Engineer: The target is a PadR N-terminal domain-containing transcription regulator from a Heimdallarchaeota archaeon: MDELEDQYSKWKGQLNRGLIEFVTLLLLRKERHGYDILQLIRANIPVAEEIADGPIYALLSRLKHRGFLSSKLLQKQGKNRRYFSLTSSGVNLLQKMLQDWEIITSAIGEFQDISES

The starting antibody Fv, numbered sequentially along each chain, is: VH: EVQLQESGPSLVKPSQTLSLTCSVTGDSVSRNSWSWIRKFPGNKLEYMGYIRKNGDTYYHPSLKSRISITRDTSKNQYYLQLNSVTTEDTATYYCARGNLDYWGQGTSVTVSS VL: DIVLTQSPATLSVTPGDSVSLSCRASQSLLIDLHWYQQKSHESPRLLIKYGSVRRSGIPSRFSGSGSGTDFTLSINSVETEDFGMYFCQQDDELPYTFGGGTKLEIK

This is the structural model for those sequences.
Amino acid sequence: MDELEDQYSKWKGQLNRGLIEFVTLLLLRKERHGYDILQLIRANIPVAEEIADGPIYALLSRLKHRGFLSSKLLQKQGKNRRYFSLTSSGVNLLQKMLQDWEIITSAIGEFQDISES
Amino acid sequence: EVQLQESGPSLVKPSQTLSLTCSVTGDSVSRNSWSWIRKFPGNKLEYMGYIRKNGDTYYHPSLKSRISITRDTSKNQYYLQLNSVTTEDTATYYCARGNLDYWGQGTSVTVSS
Amino acid sequence: DIVLTQSPATLSVTPGDSVSLSCRASQSLLIDLHWYQQKSHESPRLLIKYGSVRRSGIPSRFSGSGSGTDFTLSINSVETEDFGMYFCQQDDELPYTFGGGTKLEIK
């Protein structure tokens, strides 16, 4: 029982590192504040429901510094909030990830259907 | 493999209710979103609406007062109900998985006296 | 509503020709534009997602390009099974909408 939970926890950790970056780019097809991204991930991806806000903001900062995101301050109800969107390089990166995701999911489906030959 | 098949009447009289069933195999109706689309004579496609896995629905504004999309997870089916039909509702009706990657074969519905 | 304008309405070609089909959106979709093929008496078949992502099982002669408002479906060396209707579809904003279609027919 402890070994099962430990191995599952390790697998979730590895999965989330790449998955969260991909999902963040996917969500940024719409302009969003970082907290919106965090809440959407927690609500819709059970293996990532416990993700902290620090990793999301660190990811956004890194992607912006590398030229994949742009941001702007918008005032809403008297509050300044930083909104992010994809640059053209960010769009290109997302499209490459989407193509790889198509290939990965197709391959997994084939492996699930493998029968004794 | 995911398969969808529409069933229902091919002829409906004006002012009646059109009721269609989509039977799904290879996937669970409770685990995805499901859509209805129709194709009018002249090749015009209209997205009619969807039902999400949590049960929430969306309906095209032009149909909002007349349309209902429901599901029965125990039968693995979902349904279209379109009230008060007119001849302008004559179309081929398709069910499709929410991201429109799998479609049924379509069912032709004529609204005529 | 987002209007998708497809051109040309009809494209007559000989097998082996290469063709491009246009879809123009009334506002930016970023990449939320998808391409479908529909042959006579068949249901629509998803070819290309997100402007350029080819679905598994779709022949490599099909490709998509563009982002924002201008999108292109290209077919290199048209085969006889490729004749039929082609639709673009957006899911950037509700209500989701389809283009009017391009008919690809044998010359």
């Amino acid at each position: 029982m402890d070994e099962l939970e430990d191995q599952y926890s390790k697998w979730k950790g590895q999965l989330n590192r790449g998955l969260i970056e991909f999902v963040t780019l996917l969500l940024l097809r719409k302009e969003r504040h970082g907290y919106d991204i965090l809440q959407l991930i927690r609500a819709n991806i059970p293996v990532a429901e416990e993700i902290a806000d620090g990793p999301i903001y660190a990811l956004l900062s890194r992607l912006k510094h590398r030229g994949f995101l742009s941001s702007k301050l918008l005032q809403k109800q008297g509050k300044n909030r930083r909104y992010f969107s994809l640059t053209s390089s960010g769009v290109n990166l997302l499209q490459k990830m989407l193509q790889d995701w198509e290939i990965i999911t197709s391959a997994i489906g084939e492996f699930q259907d493998i029968s004794e030959s | 493999e995911v398969q969808l098949q529409e069933s229902g009447p091919s002829l409906v009289k004006p002012s009646q209710t059109l009721s269609l069933t989509c039977s799904v195999t290879g996937d669970s109706v409770s685990r995805n979103s499901w859509s209805w689309i129709r194709k009018f004579p002249g090749n015009k496609l209209e997205y009619m609406g969807y039902i999400r896995k949590n049960g929430d629905t969306y309906y095209h504004p032009s149909l909002k007062s007349r349309i209902s999309i429901t599901r029965d997870t125990s039968k693995n089916q979902y349904y279209l109900q379109l009230n008060s039909v007119t001849t302008e509702d004559t179309a081929t009706y398709y069910c499709a998985r929410g991201n429109l990657d799998y479609w049924g074969q379509g069912t032709s519905v004529t609204v005529s006296s | 509503d987002i209007v998708l304008t497809q051109s040309p309405a009809t494209l007559s070609v000989t097998p082996g020709d290469s063709v491009s089909l246009s879809c123009r959106a009334s506002q930016s979709l970023l990449i939320d534009l998808h391409w479908y093929q529909q042959k006579s008496h068949e249901s629509p078949r998803l070819l290309i997602k997100y402007g350029s992502v080819r679905r598994s099982g779709i022949p490599s002669r099909f490709s998509g390009s563009g982002s924002g408002t201008d999108f292109t479906l290209s077919i290199n060396s048209v085969e006889t099974e490729d004749f039929g209707m082609y639709f673009c579809q957006q899911d950037d904003e509700l209500p989701y909408t389809f283009g009017g279609g391009t008919k690809l027919e044998i010359k």

Where do they meet?

Analyst: The light chain sits against a mostly helical site, with target Arg29 and Lys30 at one end and the stretch from Val91 to Ser106 alongside. All structures and binding effects here are model predictions, and experiments might show otherwise.

Engineer: The first step is light Asp32Gln/Arg55Asn. Asp32 forms a salt bridge with target Arg29, while Arg55 grazes target Glu102. What happens?

Analyst: Predicted affinity is far lower, and the antibody cannot be placed reliably. Neutral glutamine cannot keep the salt bridge, a plausible cause, though either substitution could contribute.

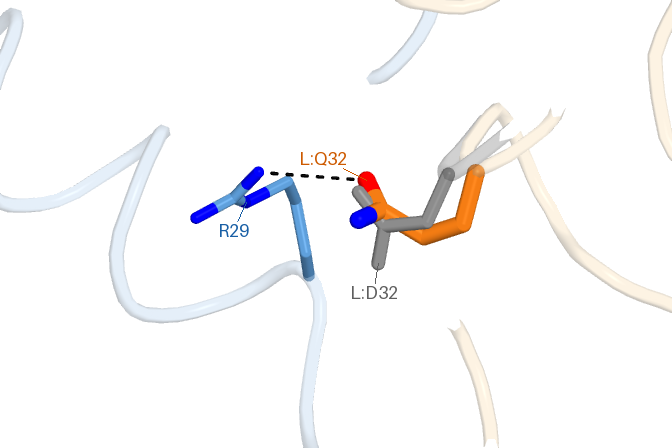
Light Asp32Gln is shown by target Arg29, with the old side chain gray, the new one orange and the target blue. Throughout, dashed lines are the polar contacts of just the one model drawn; the text follows the consensus of the predictions, so the two can differ.

Engineer: What about light Leu30Phe/Asp32Glu? Leu30 rests against target Arg29 and Val91, and Asp32 pairs with that same arginine.

Analyst: A large predicted loss, with no dependable structure. Glutamate keeps the charge, so its extra length or the bulk of phenylalanine may spoil the fit.

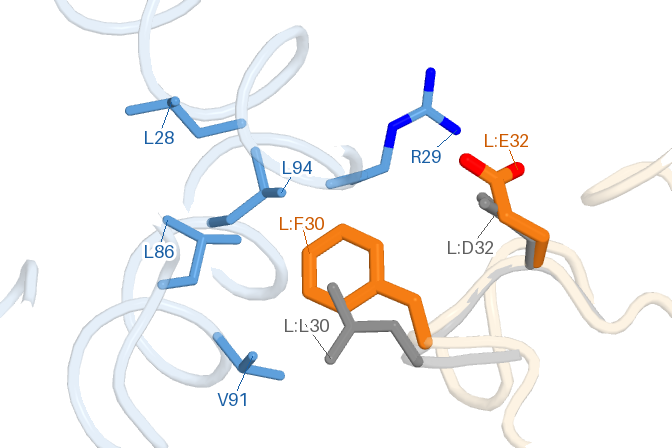
Light Leu30Phe/Asp32Glu is overlaid on the parent pose near target Arg29, Leu86 and Val91.

Engineer: And light Leu30Arg/Ser56Pro? Leu30 touches target Arg29 and Val91, while Ser56 hydrogen-bonds to target Glu102 and Ser106.

Analyst: Predicted affinity drops sharply, and the new contacts are uncertain. Arginine may repel target Arg29. Proline lacks both serine's hydroxyl and the backbone NH that probably binds target Glu102.

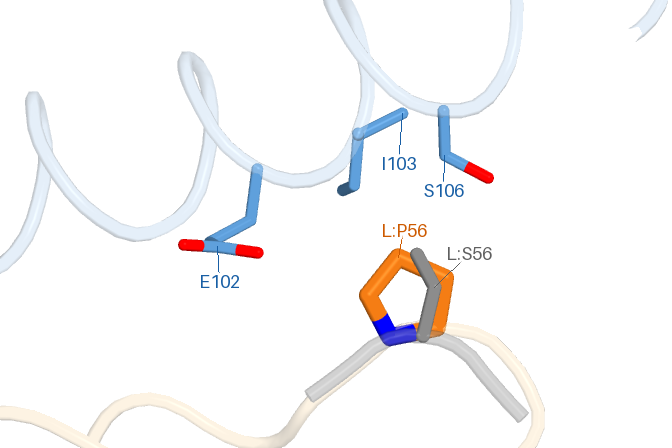
Light Ser56Pro is shown with target Glu102, Ile103 and Ser106.

Engineer: Next is light Tyr50Phe/Ser52Thr. Tyr50 lies against target Leu98, and both its backbone and Ser52 hydrogen-bond to target Gln95.

Analyst: This gives a predicted gain and becomes the parent sequence, the base for subsequent substitutions. Light Phe50 keeps both contacts, so the tyrosine hydroxyl seems dispensable. Light Thr52 packs against target Gln95 in place of the hydrogen bond. Slightly more nonpolar surface may suit this patch, but the credit belongs to the pair.

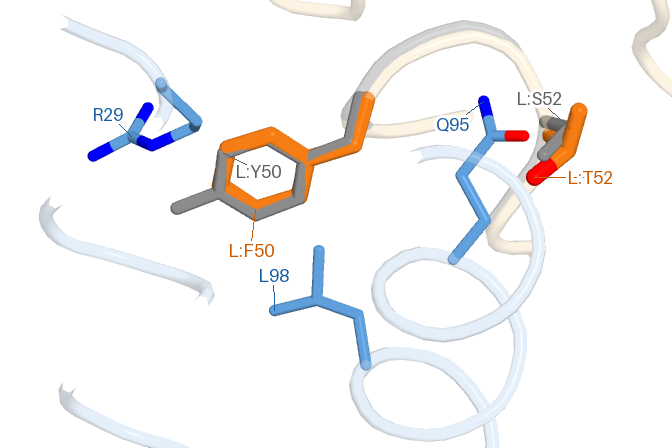
Light Tyr50Phe/Ser52Thr is shown with target Arg29, Gln95 and Leu98.

Engineer: How does light Ile31Gln/Thr52Ser fare? Ile31 nestles among target Arg29, Leu94 and Gln95, and Thr52 touches that glutamine too.

Analyst: Predicted affinity is much lower, with no trustworthy pose. The starting design accommodates serine at light 52, so suspicion falls more on putting polar glutamine where isoleucine packs.

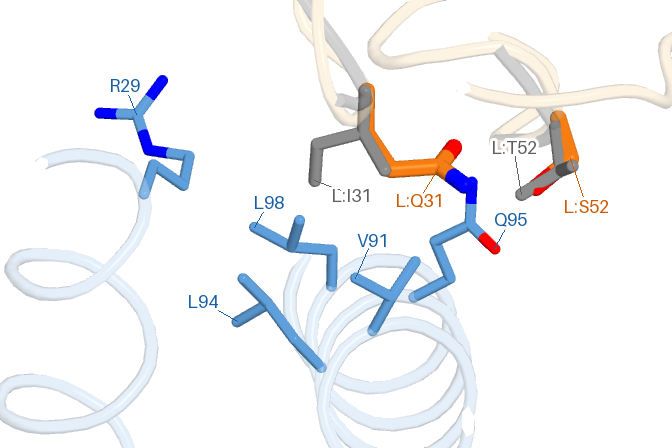
Light Ile31Gln/Thr52Ser is overlaid on the parent pose near target Arg29, Leu94 and Gln95.

Engineer: What of light Phe50Ser/Val53Thr? Both old side chains cover target Leu98, and Val53 also meets target Gln99.

Analyst: The predicted loss is large, and the placement is unclear. Both substitutions introduce hydroxyls and one removes a ring, probably depriving target Leu98 of hydrophobic cover.

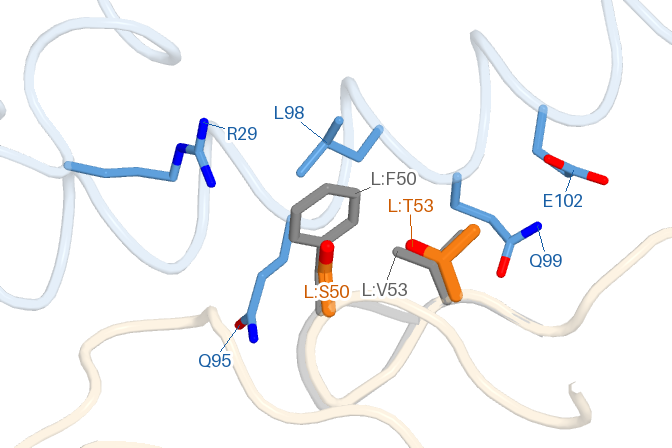
Light Phe50Ser/Val53Thr is overlaid on the parent pose near target Gln95, Leu98 and Gln99.

Engineer: Then light Leu30Tyr/Arg54Phe? In this parent, Leu30 contacts target Arg29, and the Arg54 backbone hydrogen-bonds to target Gln99.

Analyst: Predicted affinity falls steeply, leaving no reliable contacts to read. A backbone bond need not depend on its side chain, so crowding by tyrosine at light 30 seems the likelier problem.

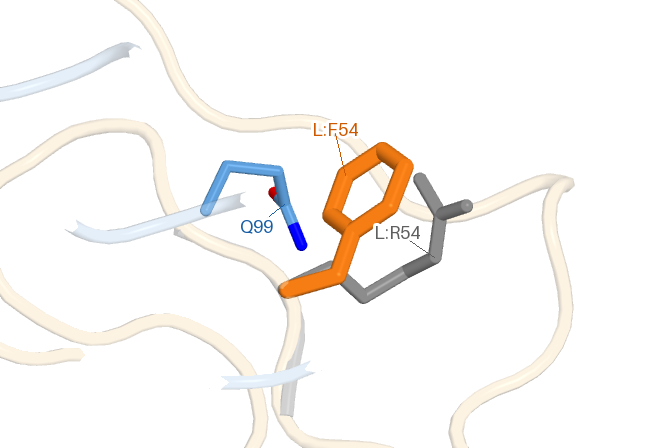
Light Arg54Phe is shown beside target Gln99.

Engineer: Consider light Phe50Met/Arg55Val. Phe50 touches target Leu98 and bonds through its backbone to target Gln95, while Arg55 only brushes target Glu102.

Analyst: Predicted affinity is lower. Both new residues keep those contacts, so the contacts don't explain the loss. Flexible methionine may fill the space less well than a flat ring.

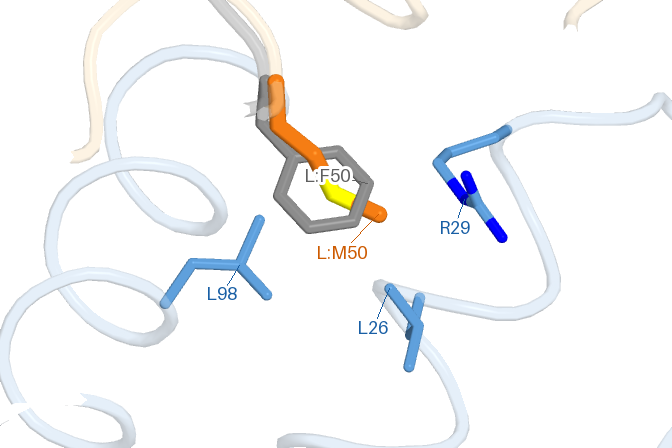
Light Phe50Met is shown with target Leu26, Arg29 and Leu98.

Engineer: What comes of light Asp32Thr/Phe50Gly? Asp32 pairs with target Arg29, and Phe50 contacts target Gln95 and Leu98.

Analyst: A large predicted loss, without a credible pose. Removing a negative charge and an aromatic ring together probably undermines two neighbouring anchors.

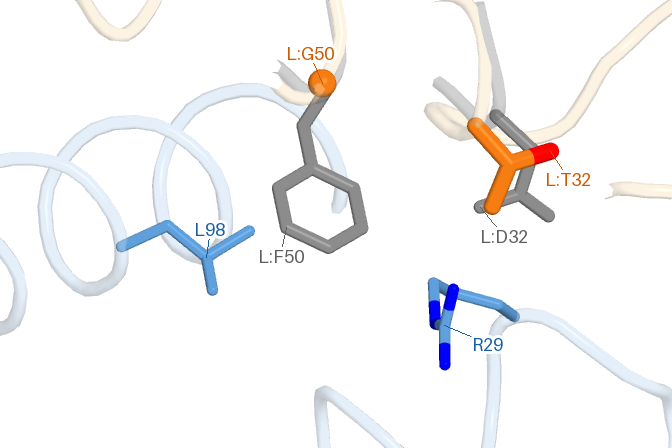
Light Asp32Thr/Phe50Gly is overlaid on the parent pose near target Arg29 and Leu98.

Engineer: Next is light Gly51Ala/Asp92Arg. Gly51 has no consistent target contact, while Asp92 makes a salt bridge and a backbone hydrogen bond with target Lys30.

Analyst: Predicted affinity is higher, making this the parent sequence. Light Arg92 gives up the salt bridge but keeps the backbone bond and adds a hydrogen bond to the backbone of target Arg29. Light Ala51 just reaches target Gln95, light Thr52 gains a hydrogen bond to that residue, and light Ile31 loses contact with target Leu94. Arginine's reach may help, or alanine may steady its loop; the two effects can't be separated.

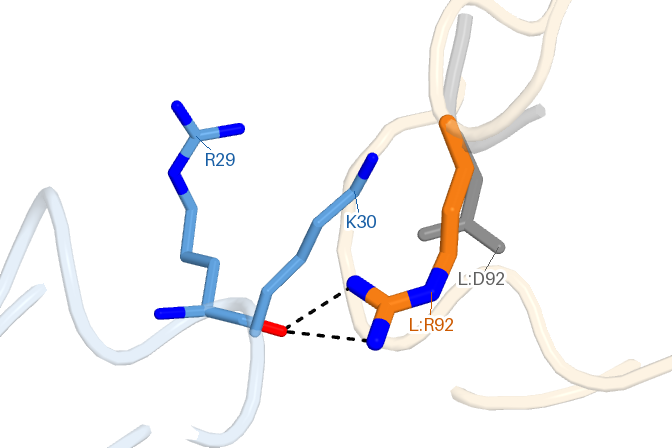
Light Asp92Arg is shown with target Arg29 and Lys30.

Engineer: And light Ile31Phe/Arg92Asp? Ile31 now touches target Arg29 and Gln95, and Arg92 bonds to target Arg29 and Lys30.

Analyst: Predicted affinity is far lower, and the pose is unresolved. Earlier parents accommodate aspartate at light 92, which suggests the larger ring at light 31 is the greater burden.

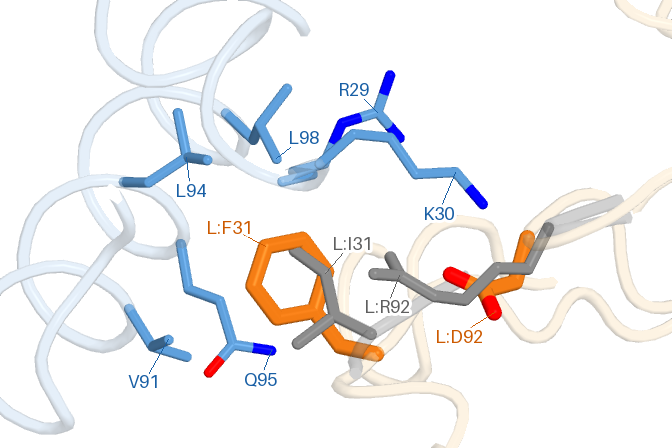
Light Ile31Phe/Arg92Asp is shown with target Arg29, Lys30, Leu94 and Gln95.

Engineer: How about light Arg55Lys/Ser56Tyr? Arg55 skims target Glu102. Ser56 rests on that glutamate, bonds to it through the backbone, and hydrogen-bonds to target Ser106.

Analyst: Predicted affinity is essentially unchanged, so the parent sequence stays. Light Lys55 remains marginal. Light Tyr56 keeps the target Glu102 contacts, packs against target Ser106 and hydrogen-bonds to target Glu110 instead, perhaps an even trade.

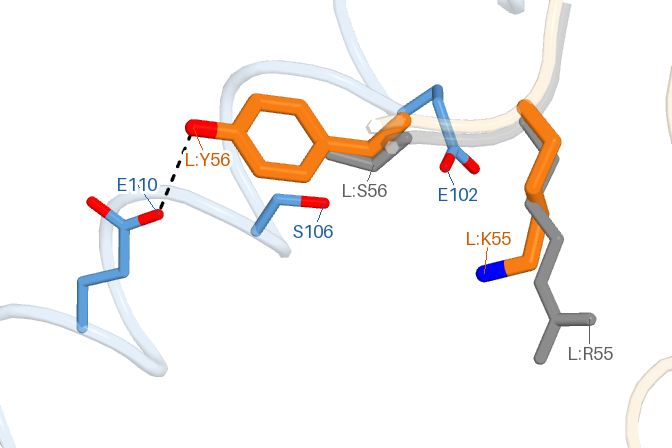
Light Arg55Lys/Ser56Tyr is shown with target Glu102, Ser106 and Glu110.

Engineer: What about light Lys49Tyr/Arg54Ile? Lys49, a framework residue, forms a salt bridge with target Glu102, and the Arg54 backbone bonds to target Gln99.

Analyst: There is a predicted gain, and both substitutions enter the parent sequence. Light Tyr49 hydrogen-bonds to target Glu102 and lies against it, while light Ile54 keeps the backbone bond. Light Phe50 now also reaches target Leu26 and Arg29. Broader packing may outweigh the lost charge pair, though neither substitution appears alone.

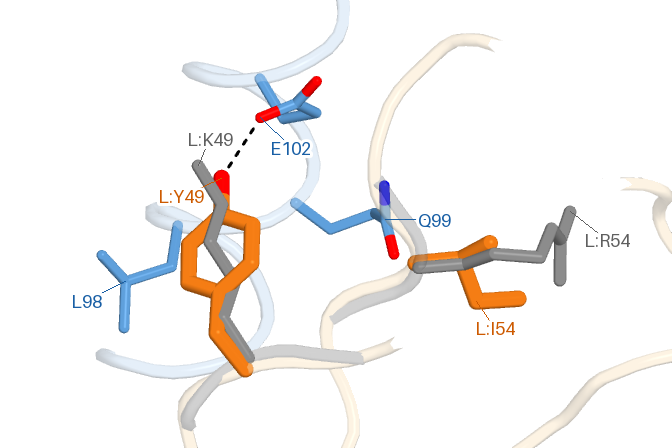
Light Lys49Tyr/Arg54Ile is shown with target Leu98, Gln99 and Glu102.

Engineer: Then light Leu30Trp/Ile31Asn? Both old residues touch target Arg29, with Leu30 also on target Val91 and Ile31 on target Gln95.

Analyst: The predicted loss is severe, with no settled placement. Tryptophan may be too bulky, and asparagine too polar, to replace this aliphatic pair.

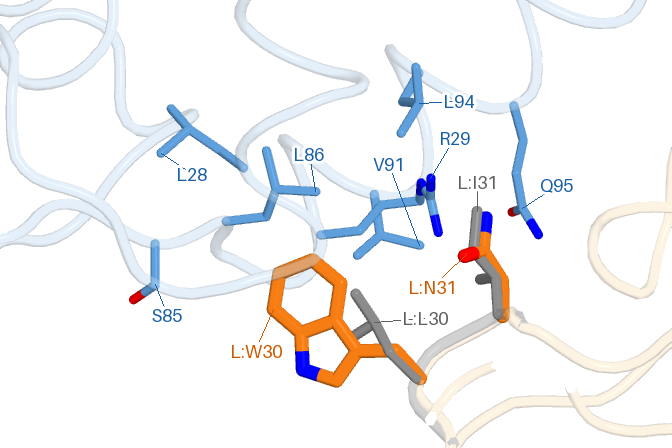
Light Leu30Trp/Ile31Asn is overlaid on the parent pose near target Arg29, Val91 and Gln95.

Engineer: And light Ile31Phe/Phe50Tyr? Ile31 meets target Arg29 and Gln95, while the Phe50 ring contacts target Leu26, Arg29 and Leu98.

Analyst: Predicted affinity is much lower. Light Phe31 adds contacts with target Val91 and Leu94, but light Tyr50 loses target Leu26, and light Thr52 stops packing against target Gln95. The added ring or hydroxyl may shift its neighbours, so touching more residues need not mean fitting better.

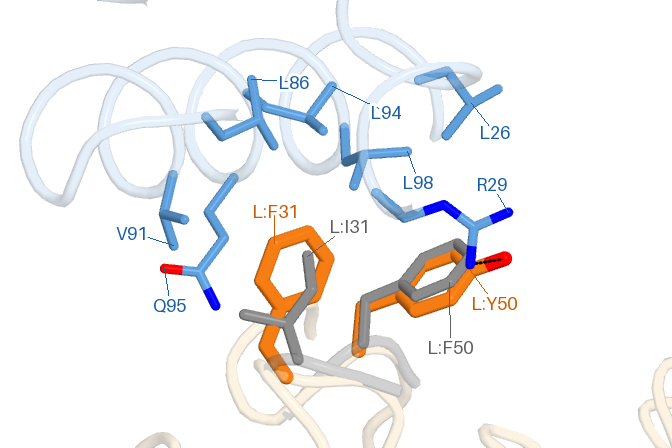
Light Ile31Phe/Phe50Tyr is shown with target Leu26, Arg29, Val91, Leu94, Gln95 and Leu98.

Engineer: Which design comes out best overall?

Analyst: The one carrying light Lys49Tyr/Tyr50Phe/Gly51Ala/Ser52Thr/Arg54Ile/Asp92Arg, with the heavy chain unchanged. Its predicted affinity is far higher than at the start, and its interface is modelled with confidence. Its sequence is: VH: EVQLQESGPSLVKPSQTLSLTCSVTGDSVSRNSWSWIRKFPGNKLEYMGYIRKNGDTYYHPSLKSRISITRDTSKNQYYLQLNSVTTEDTATYYCARGNLDYWGQGTSVTVSS VL: DIVLTQSPATLSVTPGDSVSLSCRASQSLLIDLHWYQQKSHESPRLLIYFATVIRSGIPSRFSGSGSGTDFTLSINSVETEDFGMYFCQQDRELPYTFGGGTKLEIK

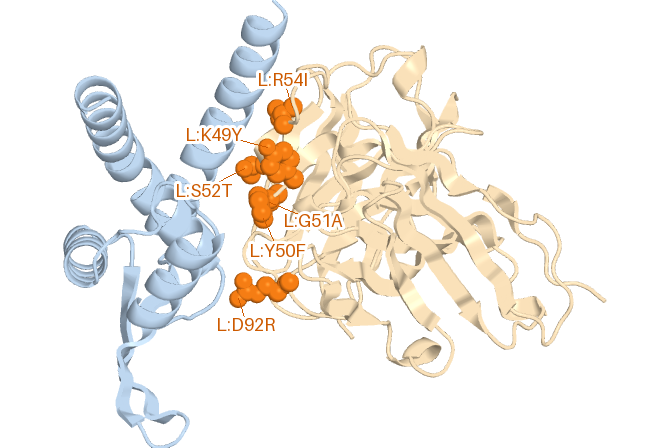
The final complex is shown with the target pale blue, the binder pale orange and the side chains that differ from the start as orange spheres.

Engineer: So what does this target want from a binder?

Analyst: Because substitutions come in pairs, preferences at single positions are inferences. Around target Arg29, Val91 and Gln95, the predictions favor medium-sized aliphatic residues at light 30 and 31, with a short acid at light 32 to pair with the arginine. Over target Leu98, they favor hydrophobic cover from light Phe50 and Val53, with light Ala51 and Thr52 beside target Gln95.

Elsewhere, salt bridges appear replaceable by side chains that reach and hydrogen-bond: light Tyr49 at target Glu102, and light Arg92 at the backbone of target Arg29. Light 54 and 56 supply backbone bonds to target Gln99 and Glu102 and allow some side-chain variety.

The predictions argue against aromatics or arginine at light 30, aromatic or polar residues at light 31, replacing light Asp32, shrinking light Phe50, and proline at light 56.